The target was a DUF971 domain-containing protein from a Chloroflexota bacterium.

Target sequence: MVEIMWEDGAHTTYTGEQLRWACPCAECRGEAGLPGRLSRVKALSAEELRVQDVTLVGQYALQIAFESGHATGLYTFNYLRRHLMQ

Starting nanobody, numbered sequentially: QVQLVESGGGLVQPGGSLRLSCAASGFSIDDYTVAWFRQAPGKEREGVSWLLVALNIKTYVDSVKDRFTISRHNANNTVYLQMNMLKPEDTAIYYCAARLGYRISVRKSEYDYWGQGTQVTVSS

Here is the predicted structure of the unmutated complex.
């Protein structure tokens, strides 16, 4: 689970499952009219849902790596706050 | 020169609470990721909670979610682990660890600095 304490005092939490199913990378979400890989699957393994690393990138985003090795998602702070918040 | 010192361990009954402290010296924690690991008898050292200090980004393993809170004290270069609703399976030596930069990792090999640990025992 990832928890963010925003500068405005807001508090948001994200499960590994939420992050994995909402991965914004091209492979997962699709592009150019092609469906993403995650639109084609019913379930993911525990390793695919468990967060392994969280790294700050470019001061705008978090790169999140999962235990399965999937690490191509860049989650901007805007995306985390406005589209994926809990 | 660079040192992490844990404190706050002890013996507590199930359902009780403890607050662990990790006091850092020789560096500012603002530039670091600080983590709590624990090692139960006969088991490997495992991560518990992580803090990316400058951004106040926190992670927890599922088994301690909603019971443990990692935090920092701005004035004293110290990270805390508040442990509530303690269970016998939380019994372990708890270690504070740190790495330079803005990366949380569950892998203990990613952490360069370690304290000597503080014992937490949860028993009736």
């Amino acid at each position: 689970m990832v928890e963010i304490m925003w500068e405005d005092g807001a508090h948001t939490t994200y499960t590994g499952e939420q992050l994995r199913w909402a991965c914004p990378c091209a492979e997962c979400r699709g592009e150019a009219g092609l469906p993403g890989r995650l639109s084609r699957v019913k379930a993911l393994s525990a390793e695919e849902l468990r967060v392994q690393d969280v790294t700050l990138v470019g001061q705008y985003a978090l790169q999140i790596a999962f235990e399965s090795g999937h690490a191509t998602g860049l989650y901007t702070f805007n995306y985390l706050r406005r589209h994926l918040m809990q | 020169q660079v040192q992490l010192v844990e404190s706050g361990g002890g013996l507590v009954q199930p359902g009780g609470s403890l607050r662990l402290s990790c006091a850092a010296s020789g560096f500012s924690i603002d530039d670091y990721t600080v983590a709590w690991f624990r090692q139960a008898p006969g088991k490997e050292r495992e991560g518990v909670s992580w803090l990316l200090v400058a951004l106040n980004i926190k992670t927890y393993v599922d088994s301690v979610k909603d019971r443990f809170t990692i935090s920092r004290h701005n004035a004293n270069n110290t990270v805390y682990l508040q442990m509530n609703m303690l269970k016998p399976e939380d019994t372990a030596i708890y270690y504070c660890a740190a790495r330079l930069g803005y990366r949380i990792s569950v892998r203990k090999s990613e952490y360069d600095y370690w304290g000597q640990g503080t014992q937490v025992t949860v028993s009736s």

All structures and binding effects described here were computed, not measured.

In the first trial, phenylalanine in place of both Ile57 in CDR2 and Tyr102 in CDR3 left the nanobody a far weaker predicted binder. Ile57 had rested against target Ile4 and Leu62, while Tyr102 had met target Leu56 through packing and backbone hydrogen bonding. The variant could not be placed reliably on the target, and neither mutation could be blamed alone. The starting design remained the current lead.

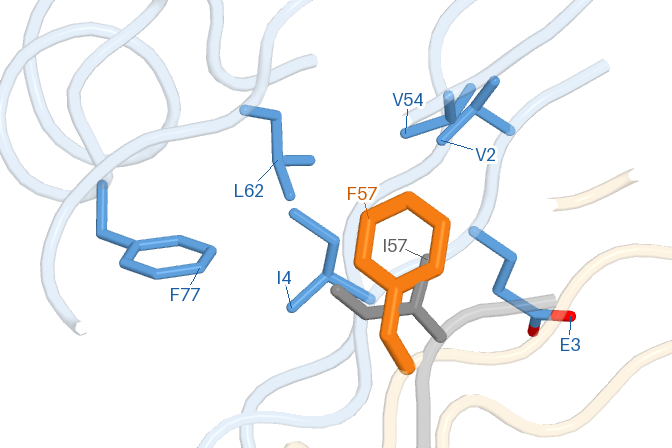
Phenylalanine (orange) in place of Ile57 (gray), with target Ile4, Leu62 and Phe77 (blue). Only one of the repeated predictions is pictured each time, with dashes for its possible hydrogen bonds; some don't hold up in repeat predictions, and the text doesn't count them.

Engineered into the current lead, methionine in place of Leu52 in CDR2 and histidine in place of Tyr102 tightened predicted binding. Leu52 had made no persistent contact, whereas Met52 reached target Val54 and Thr55. His102 kept the tyrosine's contacts, and binder Arg103 switched from packing to hydrogen bonding with target Thr55. The flexible methionine may have fitted this strand better, although its contribution was not isolated. Both mutations were carried forward.

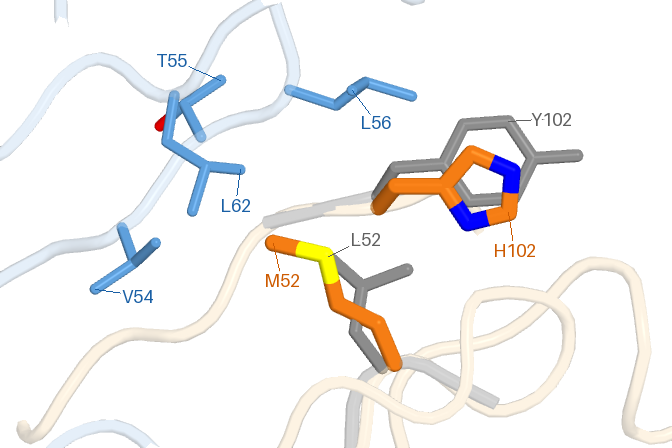
Methionine in place of Leu52 and histidine in place of Tyr102, with target Val54, Thr55 and Leu56.

Introducing lysine in place of Ile104 in CDR3 was predicted to make binding far weaker. The lysine kept the backbone hydrogen bond to target Val54, bonded to the backbone of target Val51 and Gln52, and lay along Gln52 to Val54. However, binder Met52 lost target Thr55, and binder Thr59 lost target Met1 and Val2. Accommodating a charge beside a nonpolar surface may have cost more than the new contacts returned, and the mutation was discarded.

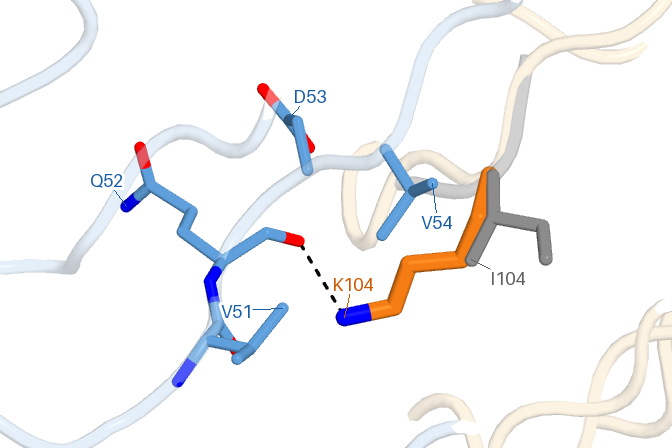
Lysine in place of Ile104, with target Val51 to Val54.

For threonine in place of Met52, the prediction was a large loss in affinity. No dependable bound structure emerged. The short, polar threonine presumably could not replace the methionine's reach to target Val54 and Thr55, and Met52 was retained.

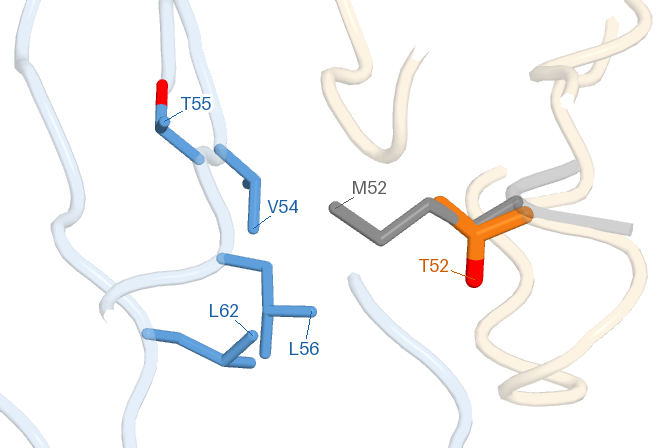
Threonine in place of Met52, with target Val54 and Thr55.

Isoleucine in place of Thr59 in CDR2 left the nanobody about as good a binder in the model. The threonine had touched target Met1 and Val2, whereas the isoleucine touched only Val2. Binder Asn56 also lost its backbone hydrogen bond to target Met5, and contacts around target Thr55 shifted. The added hydrophobicity found no new partner, and the current lead was unchanged.

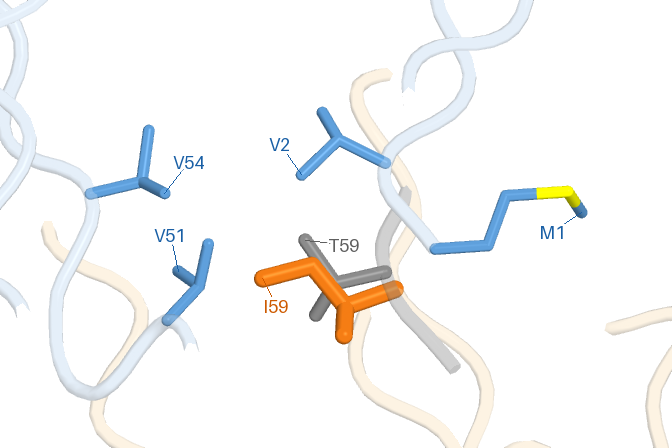
Isoleucine in place of Thr59, with target Met1 and Val2.

Built into the current lead, arginine in place of Ile57 greatly loosened predicted binding. The isoleucine had sat among target Ile4, Leu62 and Phe77. The variant had no credible binding arrangement, probably because this hydrophobic patch offered nothing to compensate a buried charge, and it was dropped.

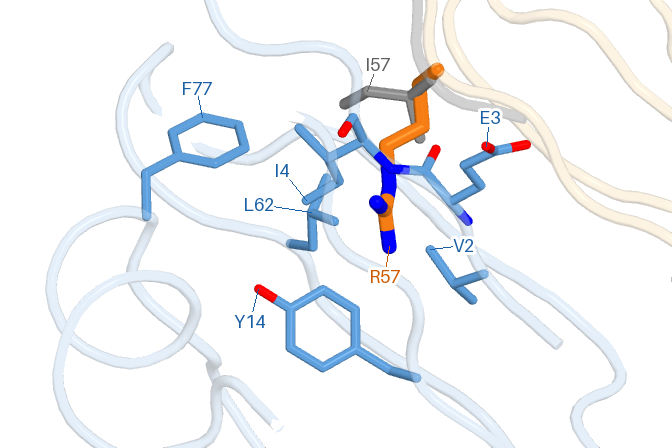
Arginine in place of Ile57, overlaid on the earlier design's pose, with target Ile4, Leu62 and Phe77.

Adding leucine in place of Glu110 in CDR3 was expected to make little difference to binding. The glutamate had held no stable contact, and the leucine only grazed target Asp53, while binder Arg103 reverted to packing against target Thr55. The position appeared peripheral, and Glu110 stayed.

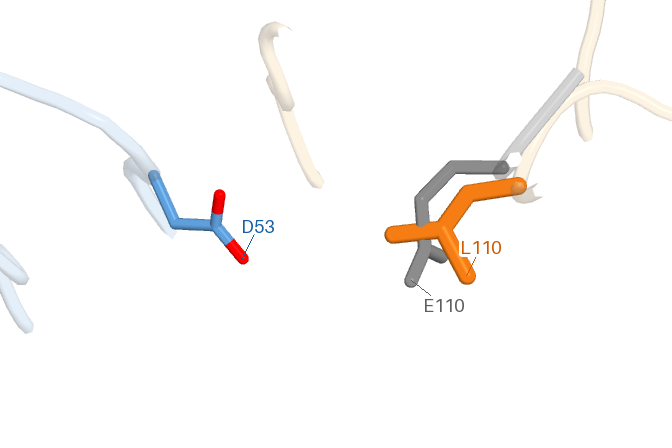
Leucine in place of Glu110, with target Asp53.

For glycine in place of Leu55 in CDR2, together with isoleucine in place of Thr59, the calculation suggested no real change in affinity. The glycine gave up packing against target Leu56 and merely brushed target Met5, while Ile59 lay against target Val2 and Val54. Binder contacts with target Glu3 and Thr55 also thinned. The contacts did not explain why these losses were tolerated, and neither mutation was kept.

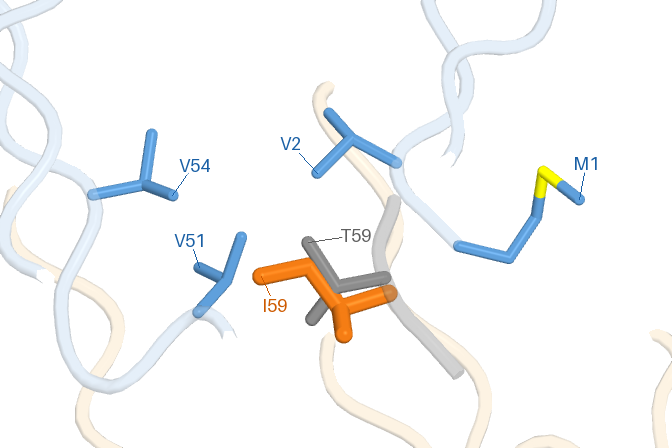
Isoleucine in place of Thr59, with target Val2 and Val54.

Methionine in place of Ile57 made the nanobody a weaker predicted binder. It retained target Ile4 and Leu62 and added Val2 and Val54, but lost the helix residue Phe77. Backbone pairing between binder Asn56 and target Met5 also lapsed. Hydrophobicity alone seemed insufficient, and the branched isoleucine, which was retained, probably matched the shape of the patch better.

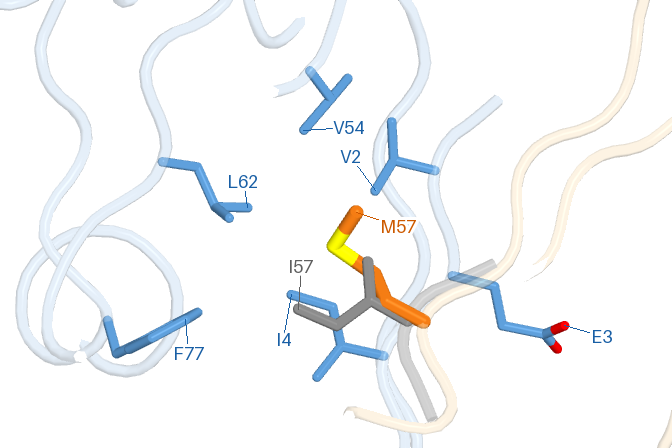
Methionine in place of Ile57, with target Ile4, Leu62 and Phe77.

Engineered into the current lead, proline in place of Val106 in CDR3 tightened modelled binding. Proline, which has no amide hydrogen, kept the packing against target Gln52 but not the backbone hydrogen bond. Binder Asp62 gained a salt bridge to target Arg50, and binder Ile104 settled against target Val54. Meanwhile, binder Ser105 lost its hydrogen bond to target Asp53, and the hold on target Met1 lessened. The ring may have stiffened the loop in a favorable shape, and the mutation was carried forward.

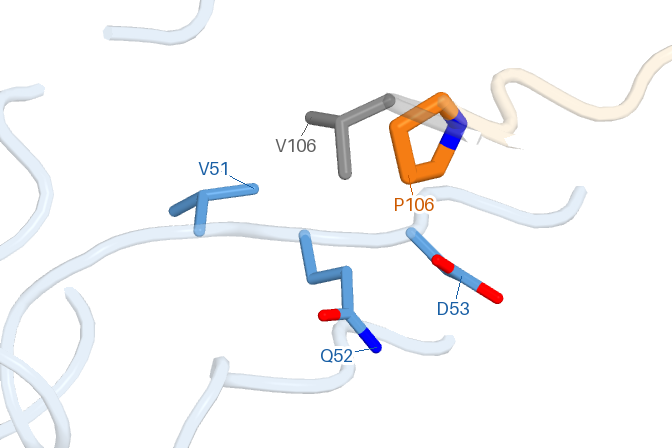
Proline in place of Val106, with target Val51, Gln52 and Asp53.

Introducing glycine in place of Ile57 and histidine in place of Ile104 was predicted to make binding much weaker. The isoleucines had covered, respectively, the target's Ile4, Leu62 and Phe77 patch and its Val54. No reliable complex was obtained. Lost hydrophobic packing was a plausible cause, though it could not be apportioned between the mutations, and both were discarded.

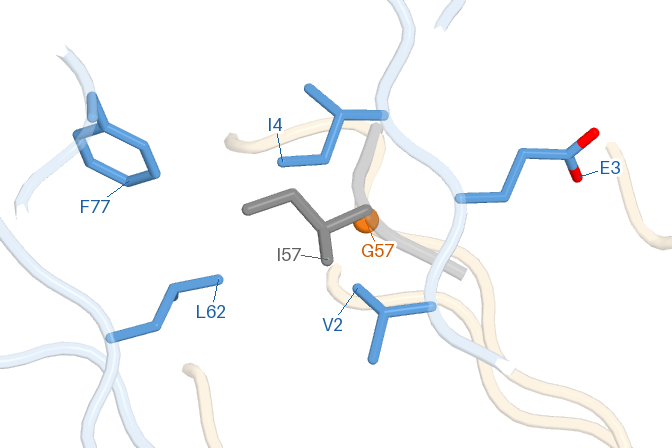
Glycine in place of Ile57, overlaid on the earlier design's pose, with target Ile4, Leu62 and Phe77.

For tryptophan in place of Met52 with arginine in place of Lys58, both in CDR2, the model indicated a large loss in affinity. Met52 had lain against target Val54 and Thr55, and Lys58 had paired with and packed against target Glu3. The variant's position on the target was uncertain. The bulky indole may have crowded the interface, but an effect of the arginine could not be excluded. Neither was adopted.

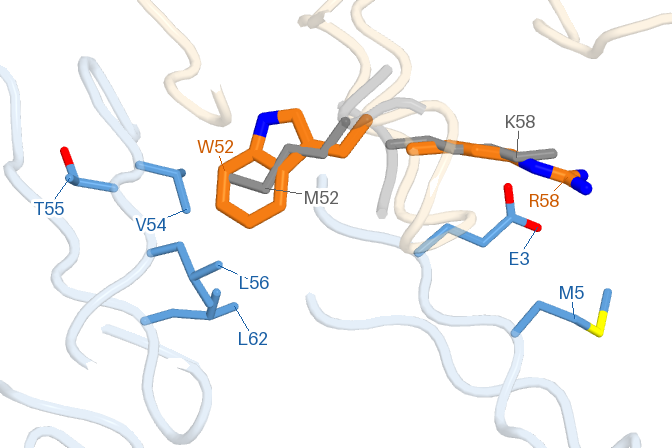
Tryptophan in place of Met52 and arginine in place of Lys58, with target Glu3, Val54 and Thr55.

Tryptophan in place of Leu55, combined with proline in place of Arg107 in CDR3, left a far weaker predicted binder. The tryptophan extended the leucine's contact with target Leu56 to target Gln59 and Phe77. The proline, however, abolished the salt bridge to target Asp53, and neighboring binder Pro106 came away from target Gln52. The pair was rejected.

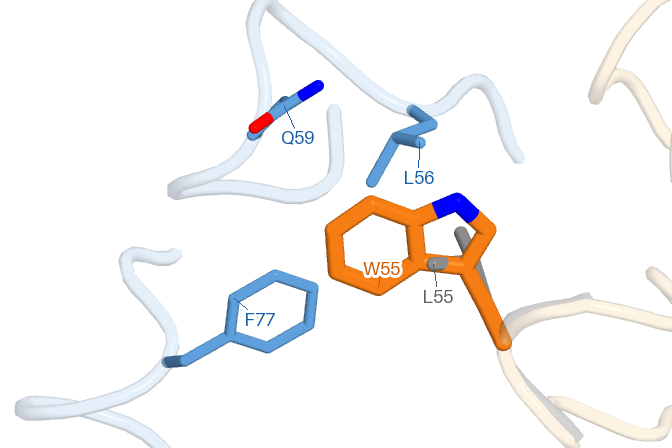
Tryptophan in place of Leu55, with target Leu56, Gln59 and Phe77.

Built into the current lead alone, tryptophan in place of Leu55 roughly preserved predicted binding. It again reached target Leu56, Gln59 and Phe77, but the wider contact brought no evident benefit and was not carried forward. The preceding loss therefore pointed to the proline at position 107, perhaps through the missing charge or a distorted loop.

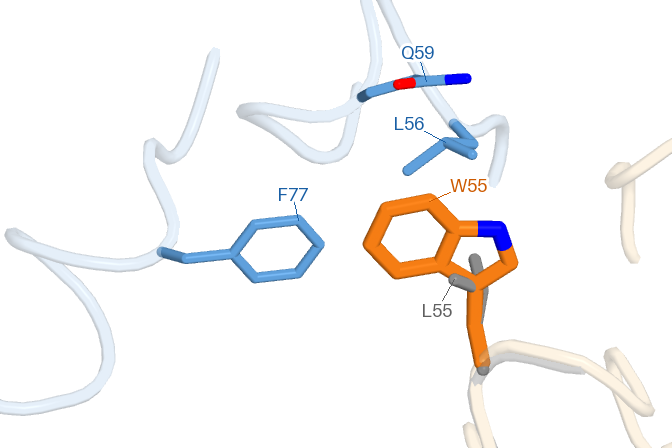
Tryptophan in place of Leu55, shown with target Leu56, Gln59 and Phe77.

Adding leucine in place of Thr59 was predicted to make binding tighter. The threonine by then touched only target Val2, whereas the leucine reached target Met1, Val2 and Val51, and binder Tyr60 recovered its backbone hydrogen bond to target Met1. Since isoleucine had given no gain in an earlier background, the leucine's shape probably mattered as well as its hydrophobicity. The mutation joined the current lead.

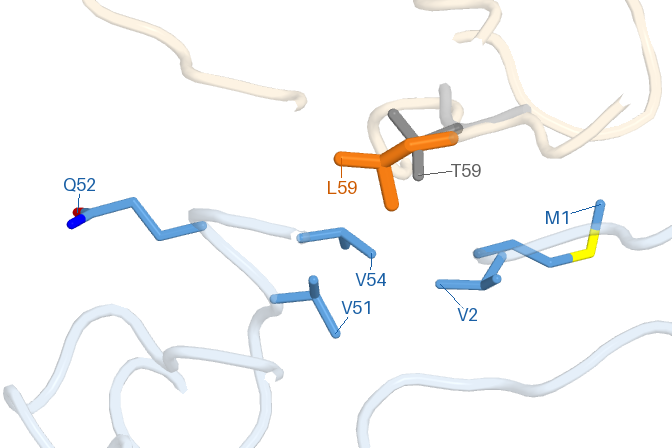
Leucine in place of Thr59, with target Met1, Val2 and Val51.

For isoleucine in place of Met52 with aspartate in place of Ser105 in CDR3, the computed result was a large drop in affinity. Ile52 scarcely reached target Val54. Where the serine had only skimmed target Gln52 and Asp53, the aspartate set a negative charge beside Asp53, and binder Arg107 lost its salt bridge there. Poorer packing and repulsion may both have contributed, and neither mutation was kept.

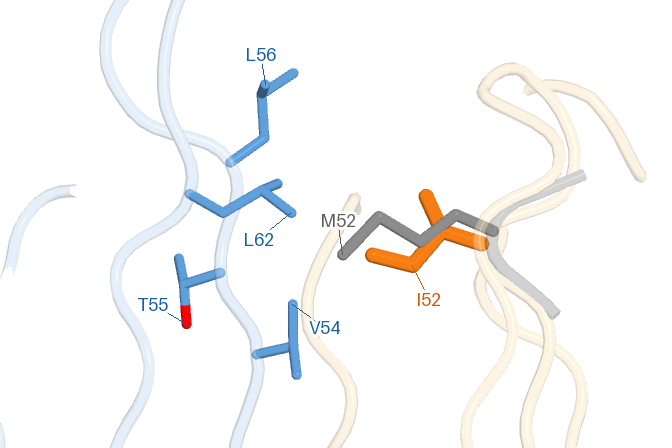
Isoleucine in place of Met52, with target Val54 and Thr55.

Leucine in place of Ser105 left the nanobody a weaker binder in the model. The larger side chain pressed against target Asp53, and binder Arg103 and Arg107 both lost their salt bridges to it. An unfavorable approach of binder Glu110 to the same carboxylate also disappeared, but apparently did not compensate. Ser105 was retained.

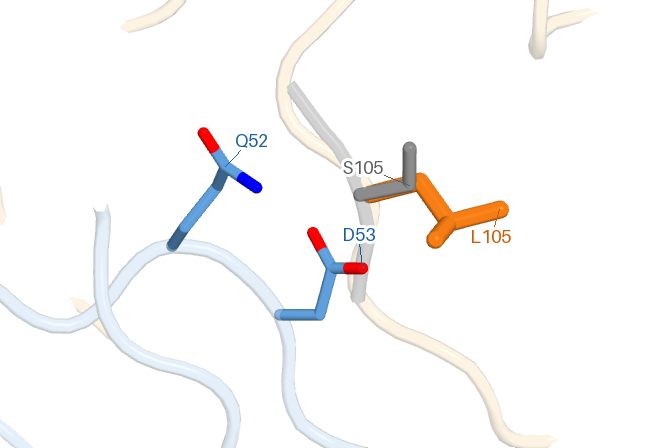
Leucine in place of Ser105, with target Gln52 and Asp53.

Engineered into the current lead, aspartate in place of Lys58 sharply loosened predicted binding. The lysine had lain along target Glu3, with their backbones hydrogen bonded, and the variant yielded no trustworthy complex. Repulsion from the glutamate and aspartate's low preference for strands were both plausible causes. The mutation was discarded.

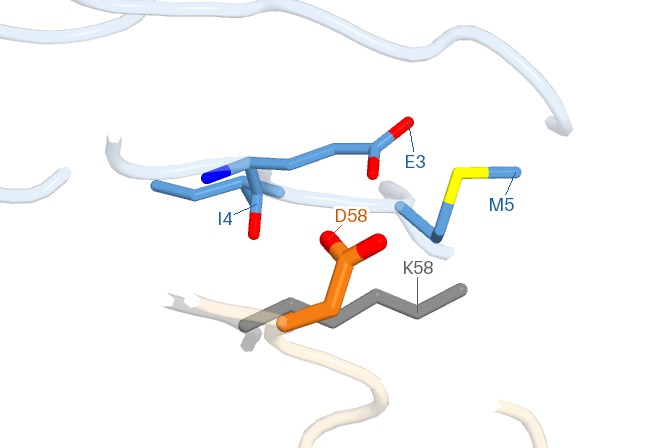
Aspartate in place of Lys58, overlaid on the earlier design's pose, with target Glu3, Ile4 and Met5.

Introducing glutamine in place of Leu59 and tyrosine in place of Arg107 was expected to make binding far weaker. The glutamine exchanged nonpolar packing for a hydrogen bond to the backbone of target Val51. The tyrosine packed against and hydrogen bonded to target Gln52, but the salt bridge to target Asp53 was gone. Taken together, the new contacts seemed poor substitutes for the old, and the current lead stood.

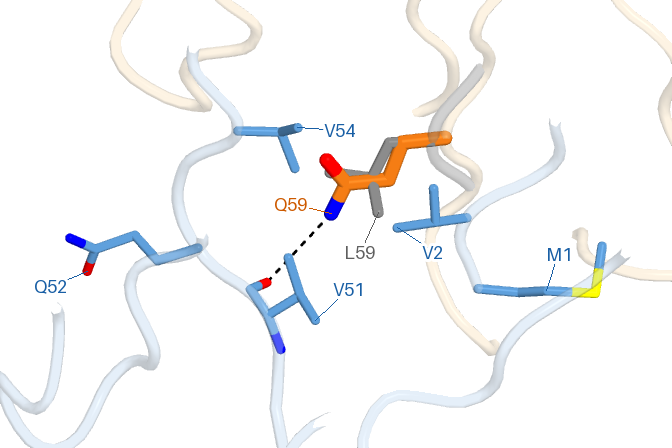
Glutamine in place of Leu59, with target Met1, Val2 and Val51.

The best design overall carried methionine in place of Leu52, leucine in place of Thr59, histidine in place of Tyr102 and proline in place of Val106. It was predicted to bind far better than the starting nanobody, and its interface was modelled with confidence.

Final sequence: QVQLVESGGGLVQPGGSLRLSCAASGFSIDDYTVAWFRQAPGKEREGVSWLMVALNIKLYVDSVKDRFTISRHNANNTVYLQMNMLKPEDTAIYYCAARLGHRISPRKSEYDYWGQGTQVTVSS

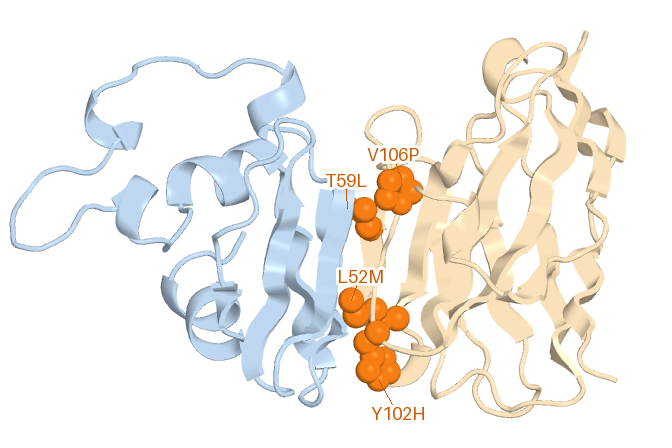
The final complex, with the target in pale blue, the binder in pale orange and the mutated side chains as orange spheres.

The predictions favored a binder that paired its backbone with the target's strands: Asn56, Lys58 and framework Tyr60 with target Met5, Glu3 and Met1, and His102 and Ile104 with target Leu56 and Val54. Around this pairing, they preferred nonpolar side chains of particular shapes. These were isoleucine at binder position 57 against target Ile4, Leu62 and Phe77, leucine at 59 against target Met1, Val2 and Val51, and methionine at 52 and isoleucine at 104 against target Val54. They also favored proline at binder position 106, lysine at 58, and arginines at 103 and 107 facing target Asp53, with a small, neutral residue at 105. Binder positions 55 and 110 tolerated the changes tried without gain.

The predictions argued against charge at binder positions 57 and 104, a short polar residue at 52, acidic residues beside target Glu3 or Asp53, and mutations that broke the salt bridges to Asp53. Additional contacts alone were no assurance of better predicted binding.